A nanobody against an OB-fold protein from Luteitalea

The surface this nanobody covers is a patch of beta strands and two adjoining loops, rich in hydrophobic side chains. It belongs to the target, an OB-fold nucleic acid binding domain protein from Luteitalea.

Target sequence: MSRYSRPVLAVLLALGLAGCAMRAKTIADIRNDPGHYDHRQVEVTGRVTSAYSIPLVPYGLYKIDDGSAEITVLSQQRGTPSKGALVKVRGDVRQVANFGVTSVGLHIEEKDRDIVRR

Starting nanobody: QVQLQESGGGLVQAGGSLRLSCAASGSSSSIEGAGWYRQAPGKQRELVAVIIDFGIIYADSVKGRFTISRDNAKNTVYLQMDSLRPEDTAVYYCNAQMEDDPDYHYWGQGTQVTVSS

This is the structural model for those sequences.
Amino acid sequence: MSRYSRPVLAVLLALGLAGCAMRAKTIADIRNDPGHYDHRQVEVTGRVTSAYSIPLVPYGLYKIDDGSAEITVLSQQRGTPSKGALVKVRGDVRQVANFGVTSVGLHIEEKDRDIVRR
Amino acid sequence: QVQLQESGGGLVQAGGSLRLSCAASGSSSSIEGAGWYRQAPGKQRELVAVIIDFGIIYADSVKGRFTISRDNAKNTVYLQMDSLRPEDTAVYYCNAQMEDDPDYHYWGQGTQVTVSS
């Protein structure tokens, strides 16, 4: 097993790539294979880069960036978090809206969010 | 102080077209998101369309006939209204949220659209 031991190197690479939680649950993973995630619940953590609460209706749209990519989140009940907030979002991946709201491409339909840090 | 000015309203026959414009002035920041709303006599103001960098939303009643767009260099939002119907008659209001004031929405004074049969 040589000087630096192949198991040790493999463990370090696996631990470094256990940021593969990033691969399995990163926003880039969702965007690179949207069919795999379609209609599935995901949990992603990211910083709010844009947010828009829509006047006169209970909907809001925001984007979060987890360092790998951005994704749109549709809120249907509670507006949006503030721009710059770090949020953990749980919701269903959708490629199109399932109701009269349209034109928001690949997104997460928010079920819940938690402010992680201020 | 930010001001929104709508223009392009008027009288048009059913089946016709109009293009509304909404220009934002009085701020150096860009529009974060914008929309068109309308209020017919005796009715509540209702959503027509919204545009943000990453999404567009239309009311079901206008989908396929109206197109919202924006010109970021001019801080201007447009509503192209095609195949107009008498029930589209209303005062049309622009609404905008600016990047530097994310919790506040500005409203324009409105422009009248009248569609005759």

Numbering runs sequentially along each chain and follows no antibody scheme. All structures and binding outcomes here are computed, and none has been measured. Each trial makes swaps in the template, the best design so far.

Trial 1 is I56F/Y58V, in CDR2. The binder's Ile56 shares a backbone hydrogen bond with target Ser103, and its Tyr58 grazes target Gly100. Predicted binding stays level. Phe56 rests on target Thr102 without that bond, while Val58 only brushes the loop, so the new packing may just offset what is lost.

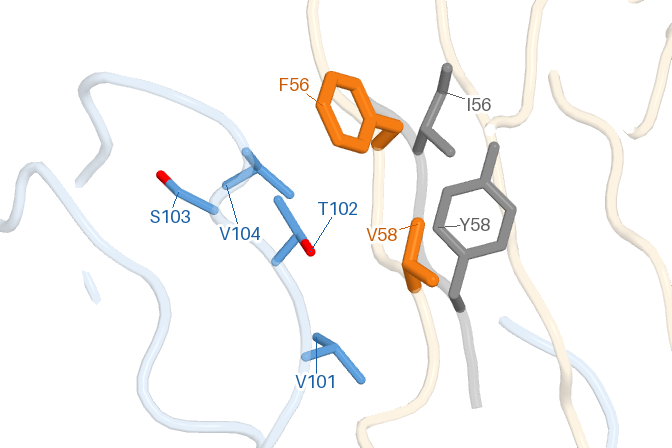
I56F/Y58V near target Val101, Thr102, Ser103 and Val104, with old side chains gray, new ones orange and target residues blue. Only one of the repeated predictions is pictured each time, with dashes for its possible hydrogen bonds; the text follows the consensus of the predictions, so the two can differ.

Trial 2 is G35L/F54E. Binder Gly35 hardly reaches target Tyr52, whereas Phe54 lies against target Ser50, Leu61, Tyr62, Lys63 and Thr72. The variant is predicted to be a worse binder than the template. Leu35 meets target Ile54 and Pro55, but Glu54 keeps only Lys63 and a hydrogen bond to Ser50. A carboxylate probably suits this partly greasy patch poorly, though either swap could be responsible.

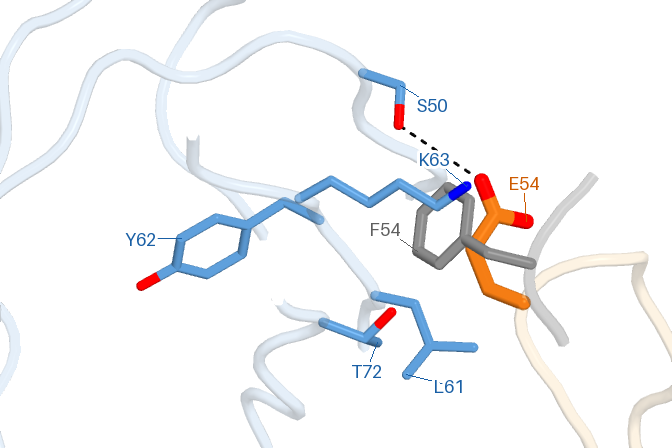
F54E beside target Ser50, Leu61, Tyr62, Lys63 and Thr72.

Trial 3, G33K, replaces a CDR1 glycine that skims target Tyr52. All told, the variant is expected to bind no differently. Lys33 settles against that tyrosine, suggesting there is room for a flexible chain but little reward.

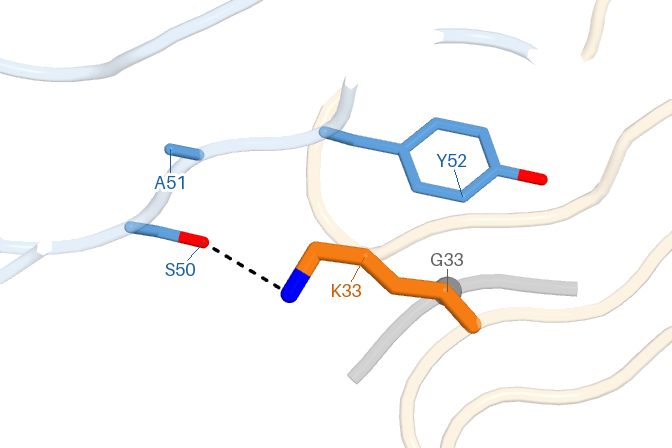
G33K with target Ser50, Ala51 and Tyr52.

Trial 4, G33D/V50E, changes the same glycine and binder Val50, which leans on target Tyr52. Modelled binding drops. Both acids contact the tyrosine, Glu50 through a hydrogen bond, while the binder's Leu47 loses target Val57 and its Ile52 loses target Leu61. Stripping water from two charges may cost more than one bond repays.

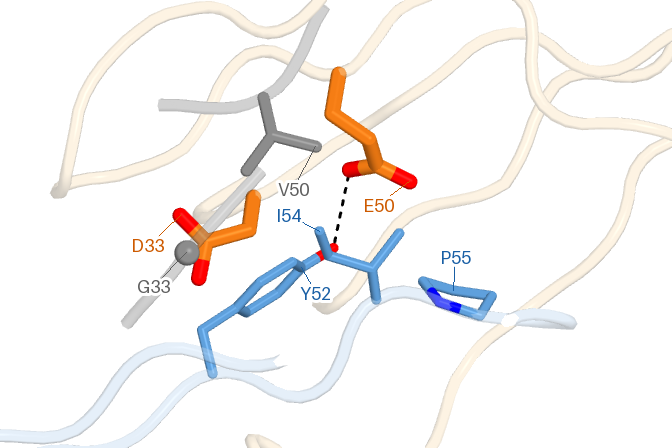
G33D/V50E near target Tyr52, Ile54 and Pro55.

Trial 5, Y58D, removes the binder tyrosine that grazes target Gly100. The variant is predicted to be as good a binder as the template. Asp58 scarcely reaches target Val101, so this side chain seems to matter little in the present pose.

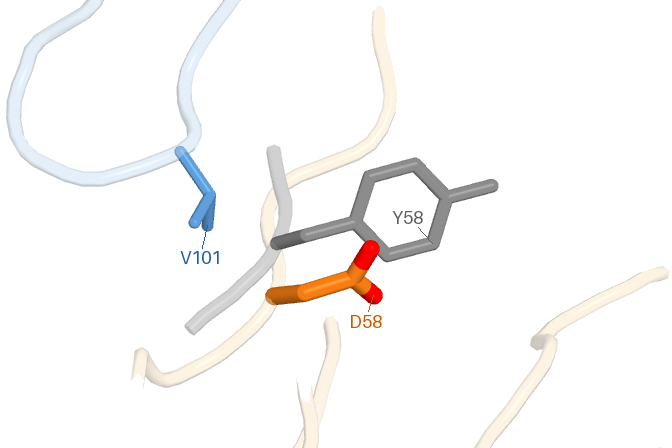
Y58D next to target Val101.

Trial 6 is G35V/I56Y. Binder Gly35 is in faint contact with target Tyr52, and Ile56 is backbone-bonded to target Ser103. Overall, the modelled variant binds about the same. Val35 reaches target Ile54, and Tyr56 packs against Ser103 in place of the bond, apparently another even exchange.

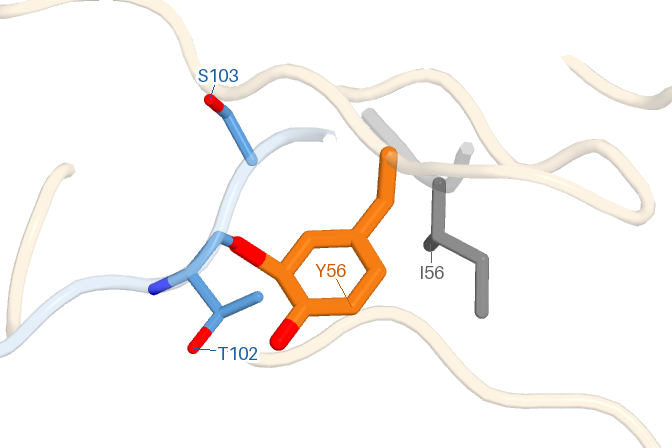
I56Y with target Thr102 and Ser103.

Trial 7 is E32D/H105Y. Binder Glu32 brushes target Ser50 and Ala51, while His105, in CDR3, sits against target Tyr52 and Pro55 and hydrogen-bonds to the backbone of Ser53. Predicted binding rises, and this variant becomes the template. Asp32 has no lasting contact, and Tyr105 keeps all of histidine's partners. The larger ring may cover them better, but the two swaps are not tested apart.

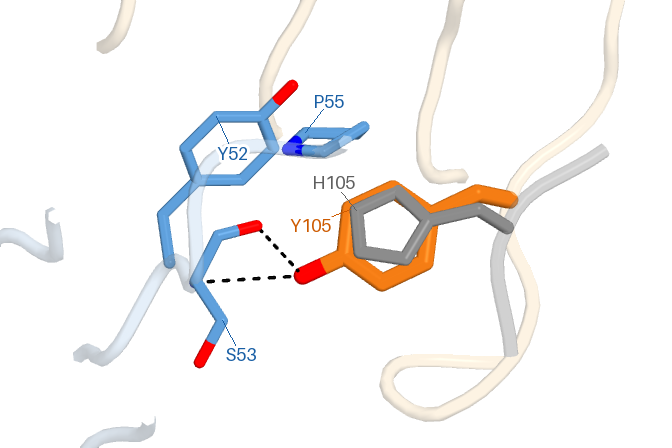
H105Y beside target Tyr52, Ser53 and Pro55.

Trial 8, F54L, shrinks the binder residue covering target Ser50, Leu61, Tyr62, Lys63 and Thr72. The variant is predicted to be a better binder than the template, and replaces it. Leu54 leaves that patch and only skims target Val104 and Gly105. Binder Ile52 moves from target Tyr52 to Ser50 and Ala51, and binder Tyr37 switches its hydrogen bond from the backbone of target Pro55 to Tyr52. The gain probably comes from CDR2 resettling, since the leucine itself touches so little.

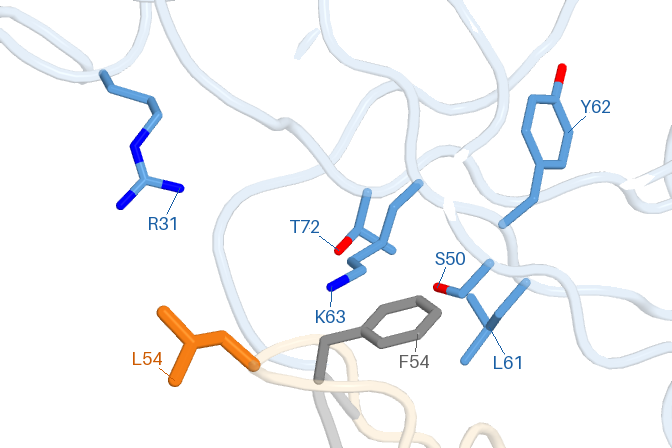
F54L with target Arg31, Ser50, Leu61, Tyr62, Lys63 and Thr72.

Trial 9, G33F, puts a ring where the binder's glycine skims target Tyr52. On balance, the variant is expected to bind far more weakly. Phe33 reaches target Tyr52, Ile54 and Pro55, but the pose shifts: binder Val50 loses Tyr52, and binder Ile52 loses target Ser50. In this template, the ring seems to fit only by displacing its neighbors.

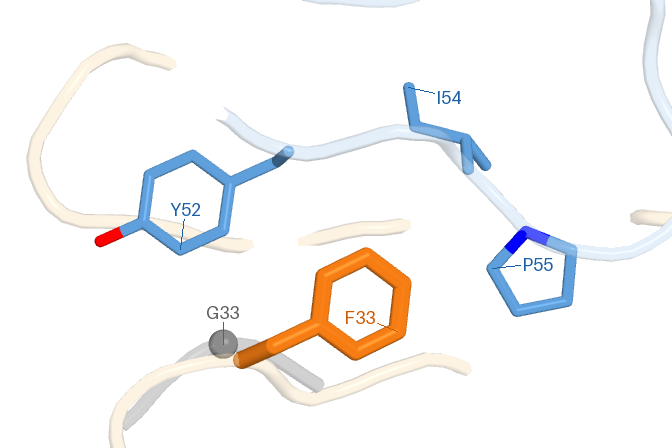
G33F near target Tyr52, Ile54 and Pro55, with the old binder laid onto the new pose.

Trial 10, M98F, alters a CDR3 residue with no consistent target contact. Computed binding holds level. Phe98 also stays clear of the target, which likely explains the indifference, although the backbone of binder Asn95 gains a hydrogen bond to target Tyr52.

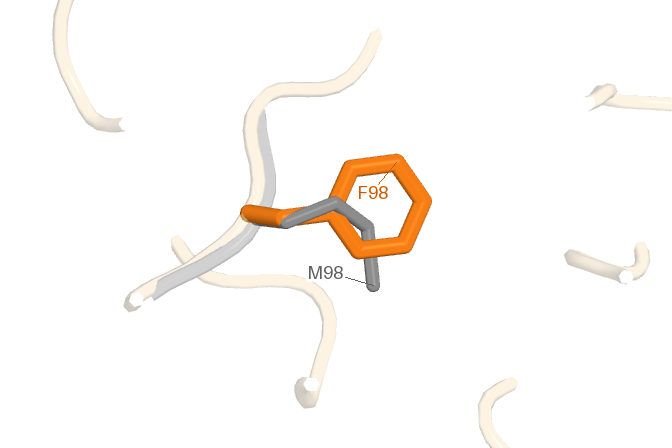
M98F, with no target residue close enough to be drawn.

Trial 11 is G33F/I52F. Binder Gly33 lies at the edge of target Tyr52, and Ile52 contacts target Ser50, Ala51 and Leu61. The variant is predicted to be a much worse binder than the template. The pose shifts, Phe33 covers target Tyr52, Ile54 and Pro55, and Phe52 meets Tyr52 and Leu61. Since G33F alone does similar damage, crowding around the tyrosine is the likely cause.

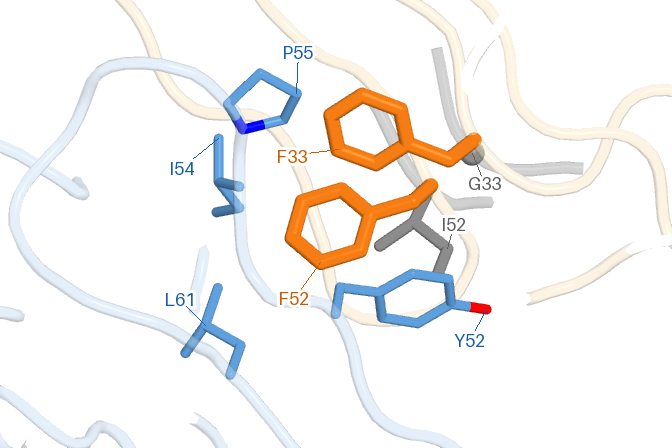
G33F/I52F near target Tyr52, Ile54, Pro55 and Leu61, with the old binder laid onto the new pose.

Trial 12 is I52R/I56M/Y58P. Binder Ile52 rests on target Ser50, Ala51 and Leu61. In the current template, Ile56 and Tyr58 pair their backbones with target Val104 and Thr102, and Tyr58 also lies against Val104. Taken together, the swaps are predicted to weaken binding greatly. The pose moves and both backbone bonds vanish, although Arg52 bonds to target Ser50 and Met56 finds target Leu61, Leu74 and Phe99. Proline has no amide hydrogen and may break the pairing, while arginine's charge may also be unwelcome beside Leu61.

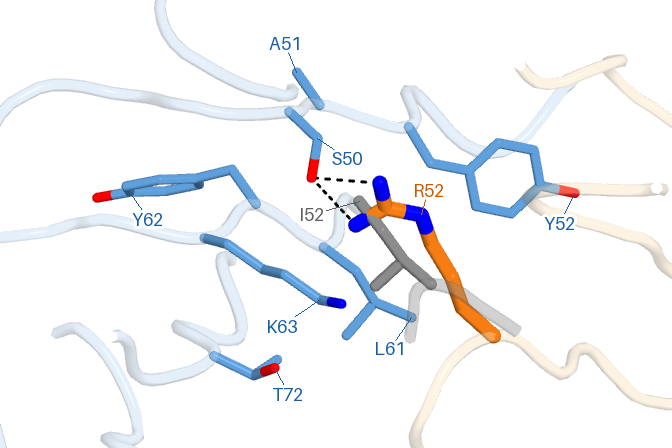
I52R among target Ser50, Ala51, Tyr52, Leu61, Tyr62, Lys63 and Thr72.

Trial 13 is G33F/P102D. Binder Gly33 and Pro102 are in glancing contact with target Tyr52 and Lys83, respectively. Predicted binding falls. Asp102 forms no salt bridge with the lysine, and Phe33 again covers Tyr52, Ile54 and Pro55 as binder Val50 loses Tyr52. Crowding remains plausible, but the contacts do not explain why this loss is milder than with G33F alone.

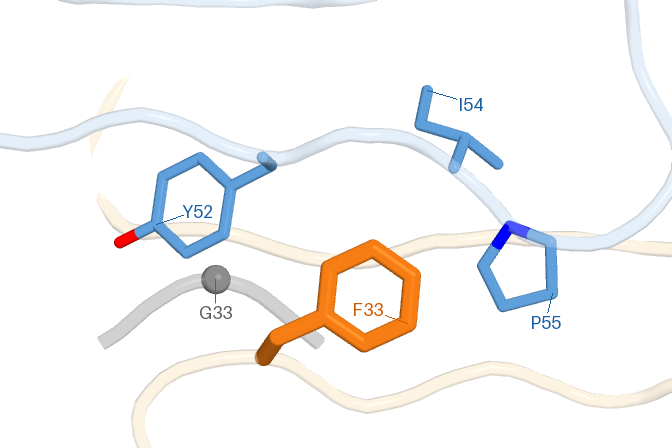
G33F beside target Tyr52, Ile54 and Pro55.

Trial 14 is I52F/G55I. Binder Ile52 covers target Ser50, Ala51 and Leu61, while Gly55 just brushes target Leu61, Thr72 and Val104. The variant is predicted to outdo the template, and takes its place. Phe52 keeps isoleucine's partners and adds target Tyr52, Tyr62, Lys63 and Thr72, reclaiming the patch that Phe54 once occupied. Ile55 lies against target Thr72, Gly105 and His107. Broader hydrophobic coverage is the probable reason, though neither swap can be credited alone.

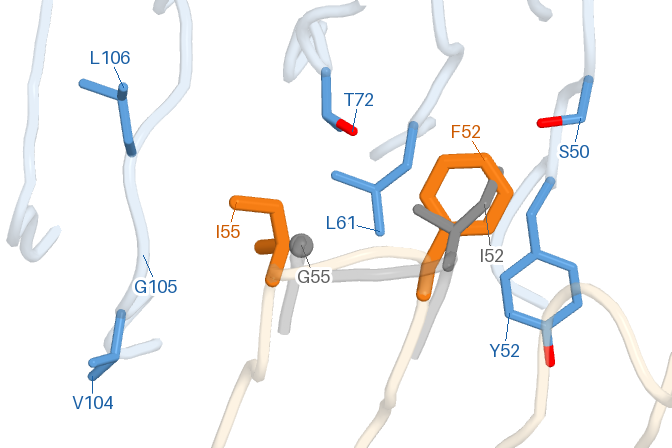
I52F/G55I with target Ser50, Tyr52, Leu61, Thr72, Val104 and Gly105.

Trial 15, D53E, lengthens a binder acid that forms a salt bridge with target Lys63 and a hydrogen bond with target Thr72. In sum, the variant is expected to bind no differently. Glu53 keeps the bridge and drops the hydrogen bond, suggesting that the bond is dispensable.

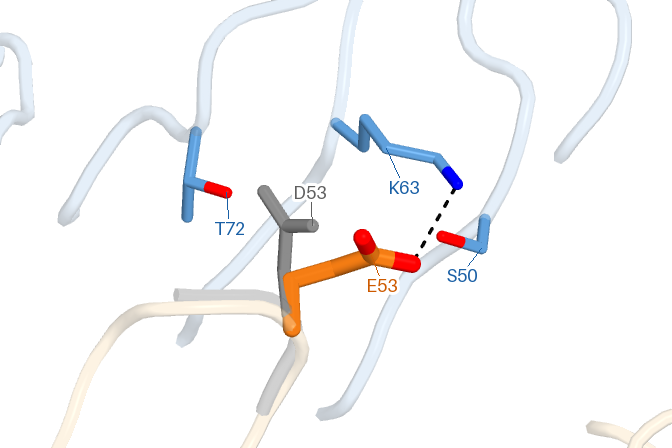
D53E near target Ser50, Lys63 and Thr72.

Trial 16 is G33F/I56K/Q97A. Binder Gly33 skims target Tyr52, Ile56 is backbone-paired with target Val104, and Gln97 leans on Tyr52 while bonding to the backbone of target Ala51. Modelled binding rises, and the swaps are kept. Phe33 covers target Tyr52, Ile54 and Pro55, Lys56 preserves the backbone pairing, and Ala97 still touches Tyr52, now joined by binder Asp32 and Pro102. Trimming Gln97 may make room for the ring, but I56K and the inherited I52F/G55I could also contribute.

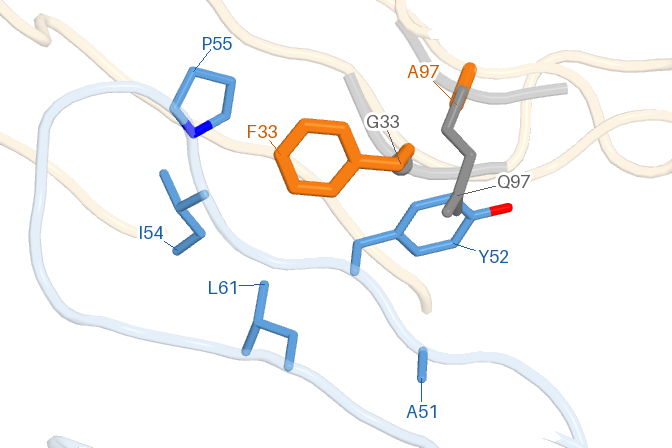
G33F/Q97A with target Ala51, Tyr52, Ile54, Pro55 and Leu61.

This variant is the best overall, predicted to bind far better than the start through a confidently modelled interface. It carries E32D/G33F/I52F/F54L/G55I/I56K/Q97A/H105Y.

Final nanobody: QVQLQESGGGLVQAGGSLRLSCAASGSSSSIDFAGWYRQAPGKQRELVAVIFDLIKIYADSVKGRFTISRDNAKNTVYLQMDSLRPEDTAVYYCNAAMEDDPDYYYWGQGTQVTVSS

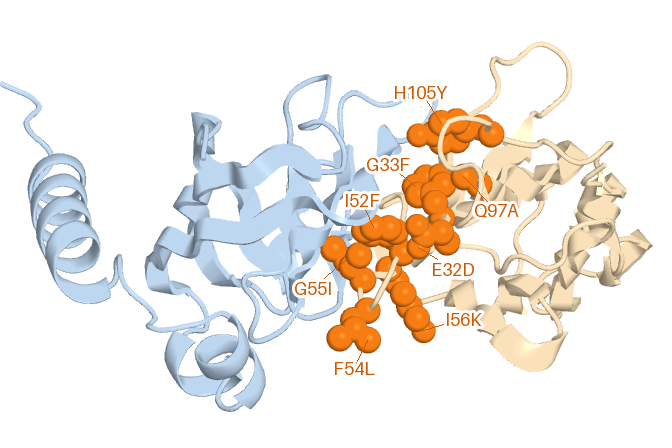
The final complex, with the target pale blue, the binder pale orange and side chains that differ from the start as orange spheres.

The predictions favor a binder that surrounds target Tyr52 and Pro55 with rings: Tyr105, and Phe33 in a setting that includes the small Ala97. Framework Tyr37, Arg45, Leu47 and Trp107 cover the target's loop from Ile54 to Val57. On the strands, the favored design has an aromatic at binder position 52 over target Leu61, a branched hydrophobe at 55 against target Thr72 and His107, leucine rather than phenylalanine at 54, and either acid at 53 near target Lys63. Binder positions 56 and 58 need backbones able to pair with target Val104 and Thr102, while their side chains appear more forgiving.

The predictions disfavor a ring at binder position 33 while Gln97 remains. With less certainty, because those swaps come in combinations, they also argue against proline at 58 and against charges at 50, 52 or 54 where these face the target's hydrophobic surface.